Designing an antibody Fv against the molybdopterin synthase sulfur carrier subunit

The target is the molybdopterin synthase sulfur carrier subunit from Bacillales: MIKVLFFAHVKEKAGVYEASIDQNLMTVAQIRAYLKTTYEIGESDRVMIAVNEMYADDRREVRSGDVVAVIPPVSGG

The starting Fv, with each chain numbered sequentially: VH: QVQLVESGGGVVQPGRSLRLSCAASGFTFGDYDMHWVRQAPGKGLEWVAVIFPEPGYTYSVDSVKGRFTISRDNSKNTLFLQMNSLRAEDTAVYYCAKQLSREIIFGVMGVWGQGTTVTVSS VL: QSVLTQPPSVSAAPGQKVTISCSGSSSSLEYTYFSWYQQLPGTAPKLLIYDNNKRASGIPDRFSGSKSGTSTTLGITGLQTGDEADYYCGTLDYELPGVVFGGGTKLTVL

Here is the predicted structure of the unmutated complex.
């Protein structure tokens, strides 16, 4: 299971603070596709993805037991 | 070596404003998340705000939302905290802190300044 | 809202070992990473431990960290009088979002 944690107002948009994906392996690109399909969290939301509290690019592999954080930008200063 | 030097603290009446500055050197300032953390007299640490690199997205603690604004000028290697509508409970030493690394999610403060003191009293 | 609870004070003699606990209130802390900070009297805080158990640069190996569930523990062996300080745990709270610190623990070396 890959654990997904939703940060701040992304939690409100998703309607949950966490989700579990029953997959052994995904890329971050595939995680972004899952977020778009399942929670309507897409490119306009400009989310940052961290894997085990390390920021990750789209090529990063995510395995069962990993924790994904979905971090949206809030309005900047 | 990394240095952070805060300034702009002082004694002010409730309802007034102050702007804190943090001069940074010894690292590529524009690449790192930057934090403000405060400590009231005789109390523990309270995180105040973070600002990310470009395009400068921010988060802040609920008690300061709408009153405090964190900002940065990457061309001058300077972090700011604009504090409006100050209250007695904002009295604290305010620390500037650099995120430990670019790769770790925000919230790990690797280097701290010496702090600047803000006193809000009537 | 996550709360990190630390004992207000601990004490031990020079050369001994001490542990400082930090207990989290929220189940979401099961997935976060803890840090520990030292604040010597009259000085700014300094990072000791990050990612639960990694020492910051220049921190001697007599400082250690561990995590169990939503709780973290700082261990200090070979206590020195210079270790007398306040110690704070910290972690990310995804719900706020923001950083939360424990209330701090004063270490006295007797």

None of these binders has been made or tested, so every structure and binding effect is a prediction.

1. What happens with glutamate in place of heavy Ile105, which lies against target Glu53, Tyr55 and Ile71 and shares a backbone hydrogen bond with Glu53? Predicted affinity is lower, and the change is dropped. No reliable binding pose emerges, probably because a negative charge suits neither the hydrophobic surface nor the neighboring acid.

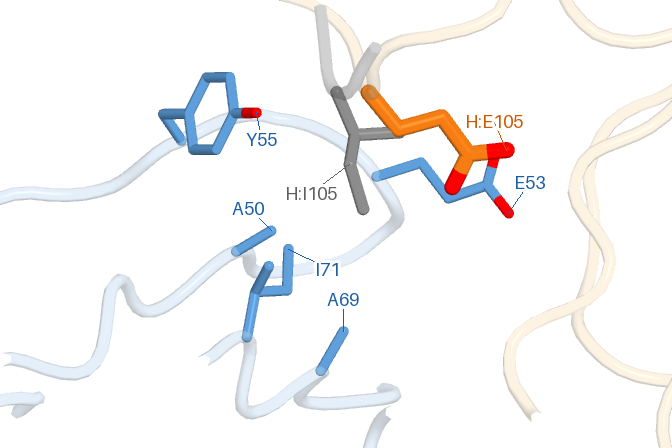
Glutamate (orange) in place of heavy Ile105 (gray), overlaid on the parent pose near target Glu53, Tyr55 and Ile71 (blue). Throughout, dashed lines are the polar contacts of just the one model drawn; the text follows the consensus of the predictions, so the two can differ.

2. Heavy Ile104 rests on target Met54, so what does phenylalanine do in its place? Predicted affinity barely moves, and isoleucine stays. The ring also meets Met54, suggesting that either hydrophobic side chain serves, although heavy Tyr57 loses its hydrogen bond to target Arg46.

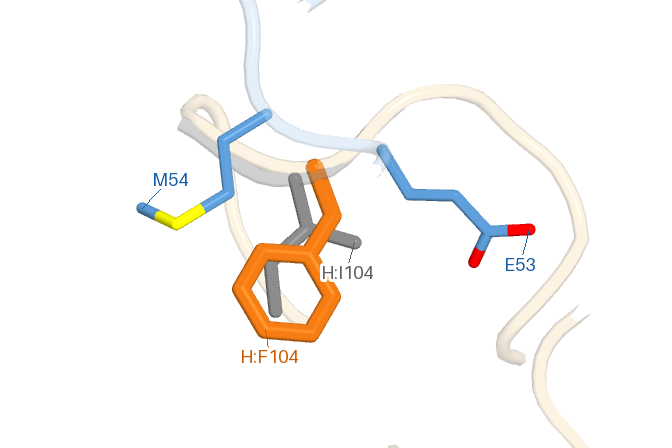
Phenylalanine in place of heavy Ile104, near target Glu53 and Met54.

3. Light Tyr94 covers target Leu5 and Phe7, pairs its backbone with target Ala8 and hydrogen-bonds to target Glu53. How does leucine fare in its place? This mutant is expected to be a weaker binder and is set aside. Its pose is uncertain, but losing the ring, the polar tip or both may be responsible.

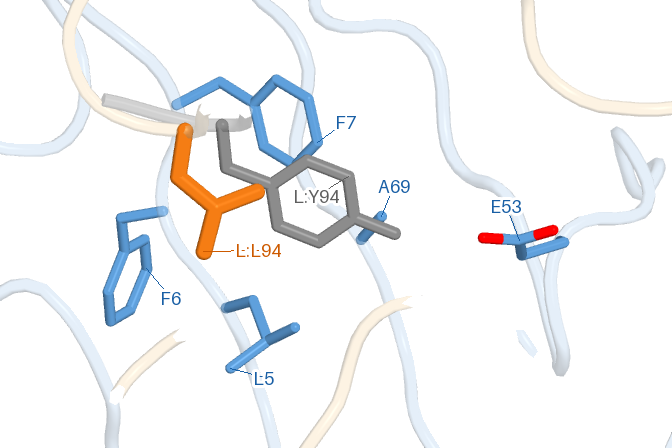
Leucine in place of light Tyr94, near target Leu5, Phe7 and Glu53.

4. What about valine in place of heavy Ile105, against target Glu53, Tyr55 and Ile71? The change is expected to make little difference and is not kept. Valine preserves that packing and the backbone bond to Glu53, so a slightly smaller branched side chain appears sufficient.

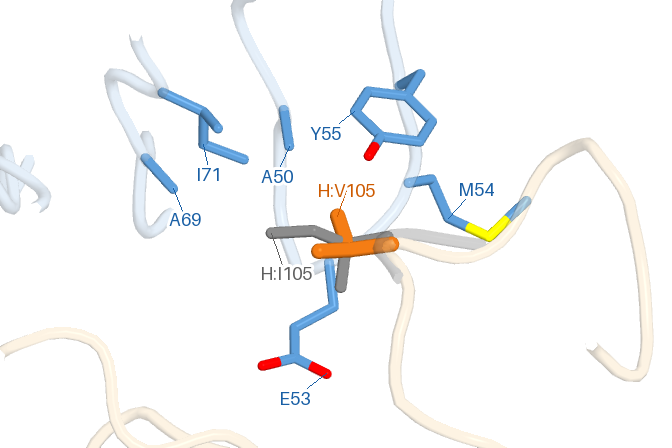
Valine in place of heavy Ile105, near target Glu53, Tyr55 and Ile71.

5. Light Gly98 makes no consistent contact with the target. Does aspartate in its place matter? It is expected to hurt, so glycine remains. The complex cannot be modelled confidently, and contacts offer no explanation; the loop may need glycine's small size or flexibility.

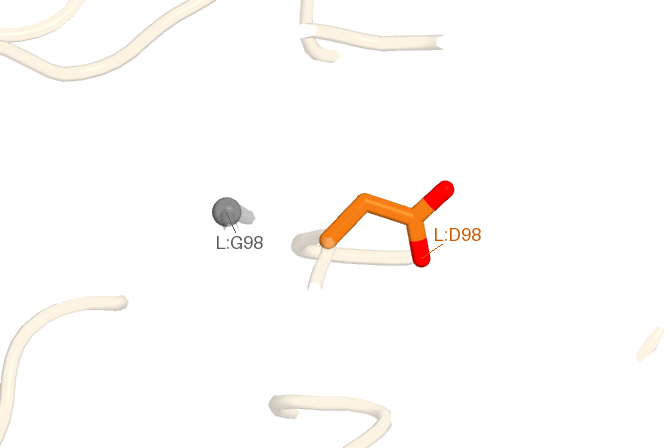
Aspartate in place of light Gly98, with no target residue close enough to show.

6. What follows from phenylalanine in place of light Tyr94, whose ring meets target Leu5 and Phe7 and whose hydroxyl bonds to target Glu53? Predicted affinity is lower, and the parent sequence stands. There is no dependable pose, but since only the hydroxyl is removed, the polar contact probably matters alongside the packing.

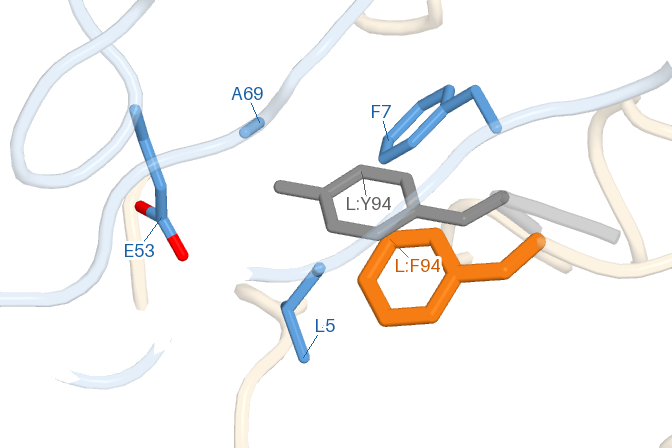
Phenylalanine in place of light Tyr94, near target Leu5, Phe7 and Glu53.

7. Light Tyr31 lies across target Lys3, Leu5 and Val67. How does aspartate do in its place? A weaker binder is expected, and tyrosine is retained. The mutant finds no convincing pose. Aspartate could in principle pair with the lysine, but is probably too short and polar to cover the hydrophobic residues.

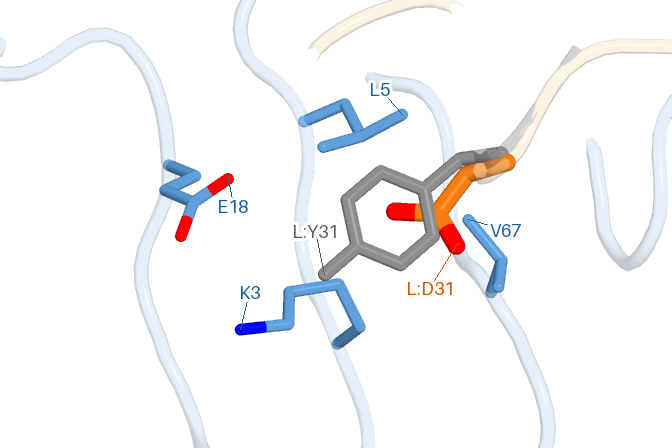
Aspartate in place of light Tyr31, overlaid on the parent pose near target Lys3, Leu5 and Val67.

8. What comes of tyrosine in place of light Thr32, which only grazes target Glu53? The change is expected to hurt and is discarded. Without a trustworthy pose the cause is unclear, though a bulky ring might crowd the loop or the interface.

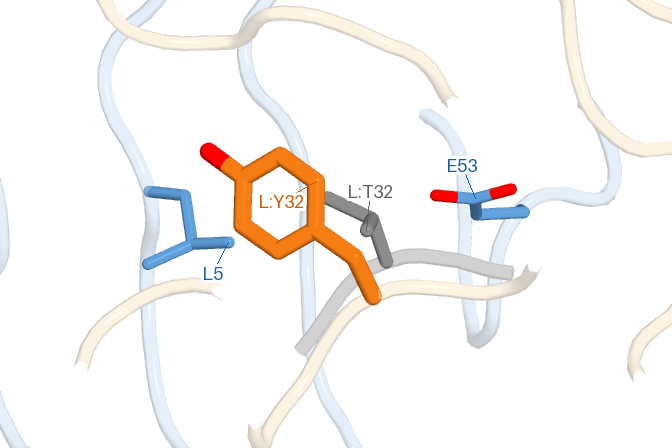
Tyrosine in place of light Thr32, overlaid on the parent pose near target Leu5 and Glu53.

9. Heavy Glu103 leans on target Met54 and pairs its backbone with target Tyr55. What does glycine do in its place? Predicted affinity is lower, so glutamate stays. The binding geometry becomes uncertain, perhaps because glycine gives up side-chain packing and loosens the paired backbone.

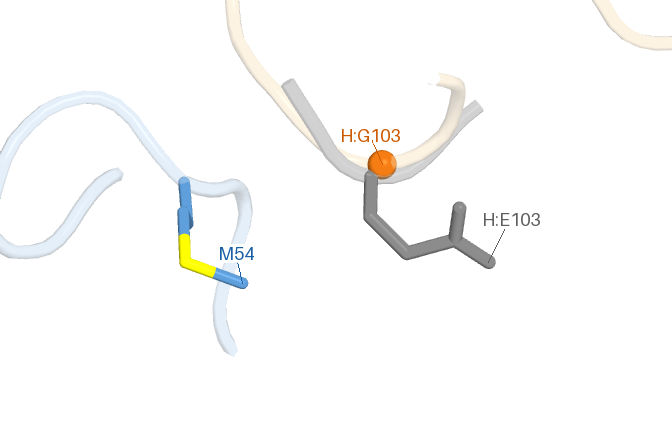
Glycine in place of heavy Glu103, near target Met54.

10. Light Tyr33 presses against target Asn52 and Glu53, with a hydrogen bond from its backbone to Glu53. How does serine fare in its place? This mutant is expected to be a far stronger binder and becomes the parent sequence. Serine keeps the backbone bond and adds a side-chain bond to Glu53. Elsewhere, heavy Asp33 gains a hydrogen bond to target Tyr55, while heavy Tyr57 meets target Met48 and shifts its bond to the backbone of target Arg46. Removing the ring may let the whole interface settle more snugly.

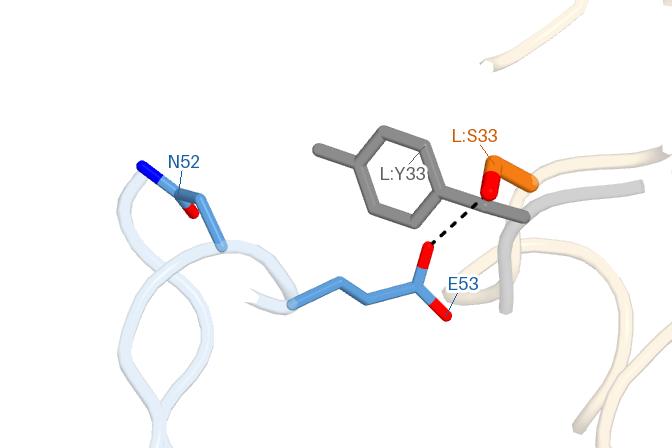
Serine in place of light Tyr33, near target Asn52 and Glu53.

11. What about arginine in place of light Tyr94, which in this parent touches target Leu5 and Phe7 and bonds to target Glu53? Predicted affinity is higher, and the change is carried forward. Arginine keeps the packing, makes a backbone bond with target Ala8 and forms a salt bridge with target Glu18, while light Pro97 leaves target Phe7. Unlike leucine and phenylalanine, tried in the earlier parent, both arginine and tyrosine offer a polar tip to a target acid, which may be what this position needs.

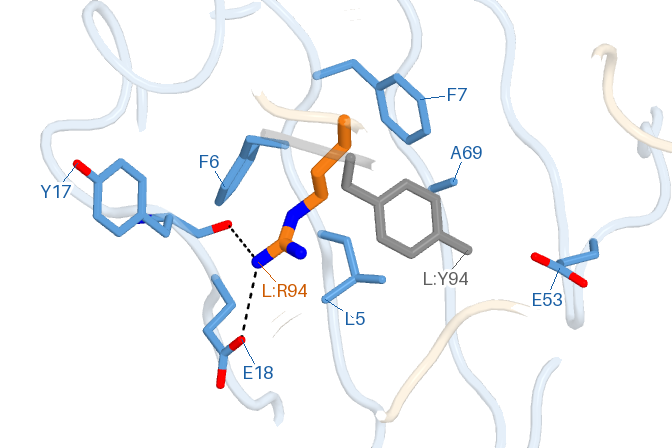
Arginine in place of light Tyr94, near target Leu5, Phe7, Glu18 and Glu53.

12. Heavy Ile105 now nestles among target Ala50, Glu53, Tyr55 and Ile71. What happens with phenylalanine in its place? It is expected to hurt greatly, so isoleucine remains. The ring keeps those contacts and reaches target Phe7, but heavy Phe106 loses its own hold on Phe7. A site that accepts isoleucine or valine seems unable to take a ring without displacing a neighbor.

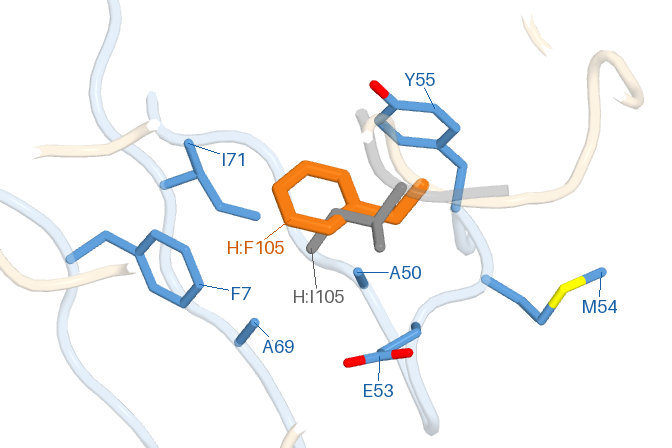
Phenylalanine in place of heavy Ile105, near target Phe7, Ala50, Tyr55 and Ile71.

13. How does aspartate do in place of light Pro97, which sits against target Ala8? The change is expected to help and joins the parent sequence. Aspartate still touches Ala8, hydrogen-bonds to its backbone and forms a salt bridge with target Lys11. Heavy Tyr59 gains contact with target Phe7 and Ala8, and the backbone bond of light Arg94 moves from target Ala8 to Lys11. The new charge pairing probably contributes to the gain.

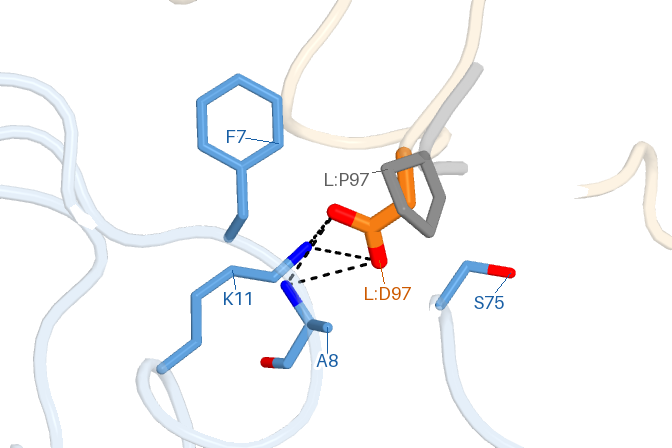
Aspartate in place of light Pro97, near target Phe7, Ala8 and Lys11.

14. Heavy Phe52 contacts target Met48 and Tyr55. What does tryptophan do in its place? Predicted affinity is about the same, and phenylalanine is kept. Tryptophan touches target Met48 and Ile71 and hydrogen-bonds to Tyr55, but heavy Tyr59 loses contact with target Ala8, so gains and losses may cancel.

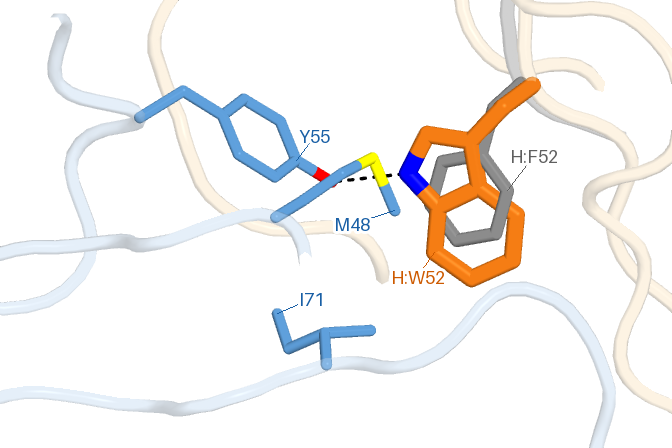
Tryptophan in place of heavy Phe52, near target Met48, Tyr55 and Ile71.

15. What results from serine in place of heavy Asp33, which touches and hydrogen-bonds to target Tyr55? The mutant is expected to be a weaker binder and is not adopted. Serine hardly reaches Tyr55. Heavy Glu54 bonds to that tyrosine instead and meets target Met48, but heavy Phe106 loses its backbone bond to Tyr55 and heavy Tyr57 its packing against target Arg46. The rearranged network apparently compensates only in part.

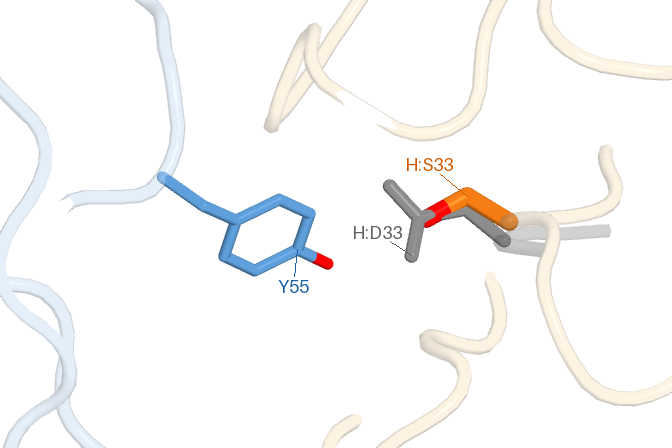
Serine in place of heavy Asp33, near target Tyr55.

The best design overall carries serine in place of light Tyr33, arginine in place of light Tyr94 and aspartate in place of light Pro97, and its predicted affinity is far higher than that of the start.

Its sequence: VH: QVQLVESGGGVVQPGRSLRLSCAASGFTFGDYDMHWVRQAPGKGLEWVAVIFPEPGYTYSVDSVKGRFTISRDNSKNTLFLQMNSLRAEDTAVYYCAKQLSREIIFGVMGVWGQGTTVTVSS VL: QSVLTQPPSVSAAPGQKVTISCSGSSSSLEYTSFSWYQQLPGTAPKLLIYDNNKRASGIPDRFSGSKSGTSTTLGITGLQTGDEADYYCGTLDRELDGVVFGGGTKLTVL

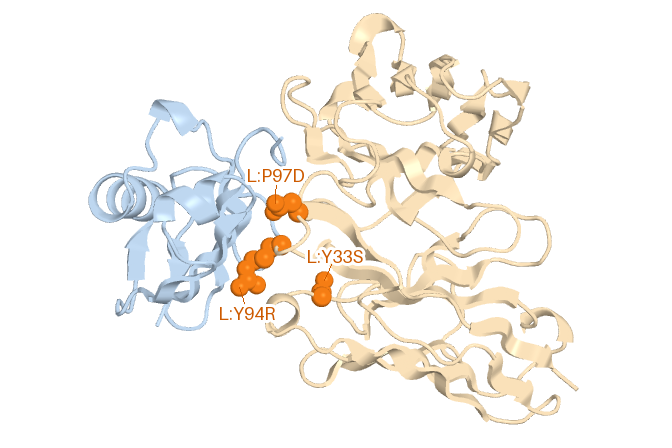
The final complex, with the target pale blue, the binder pale orange and the changed side chains, light Ser33, Arg94 and Asp97, as orange spheres.

Against this target, the predictions favor hydrophobic packing bordered by well-matched polar groups. On the light chain, that means a small hydrogen-bonding residue at 33 for target Glu53, an acid at 97 for target Lys11, and tyrosine at 31 over target Leu5 and Val67. Light 94 does best with arginine, which covers target Leu5 and Phe7 while reaching target Glu18.

On the heavy chain, they favor isoleucine or valine at 105, leaving Phe106 on target Phe7, along with aspartate at 33 for target Tyr55 and glutamate over glycine at 103. Heavy 52 and 104 each tolerate the larger aromatic residue tried. The changes to avoid are an acid or a ring at heavy 105, serine at heavy 33, a purely nonpolar side chain at light 94, a bulky ring at light 32 or 33, and aspartate at light 31 or 98.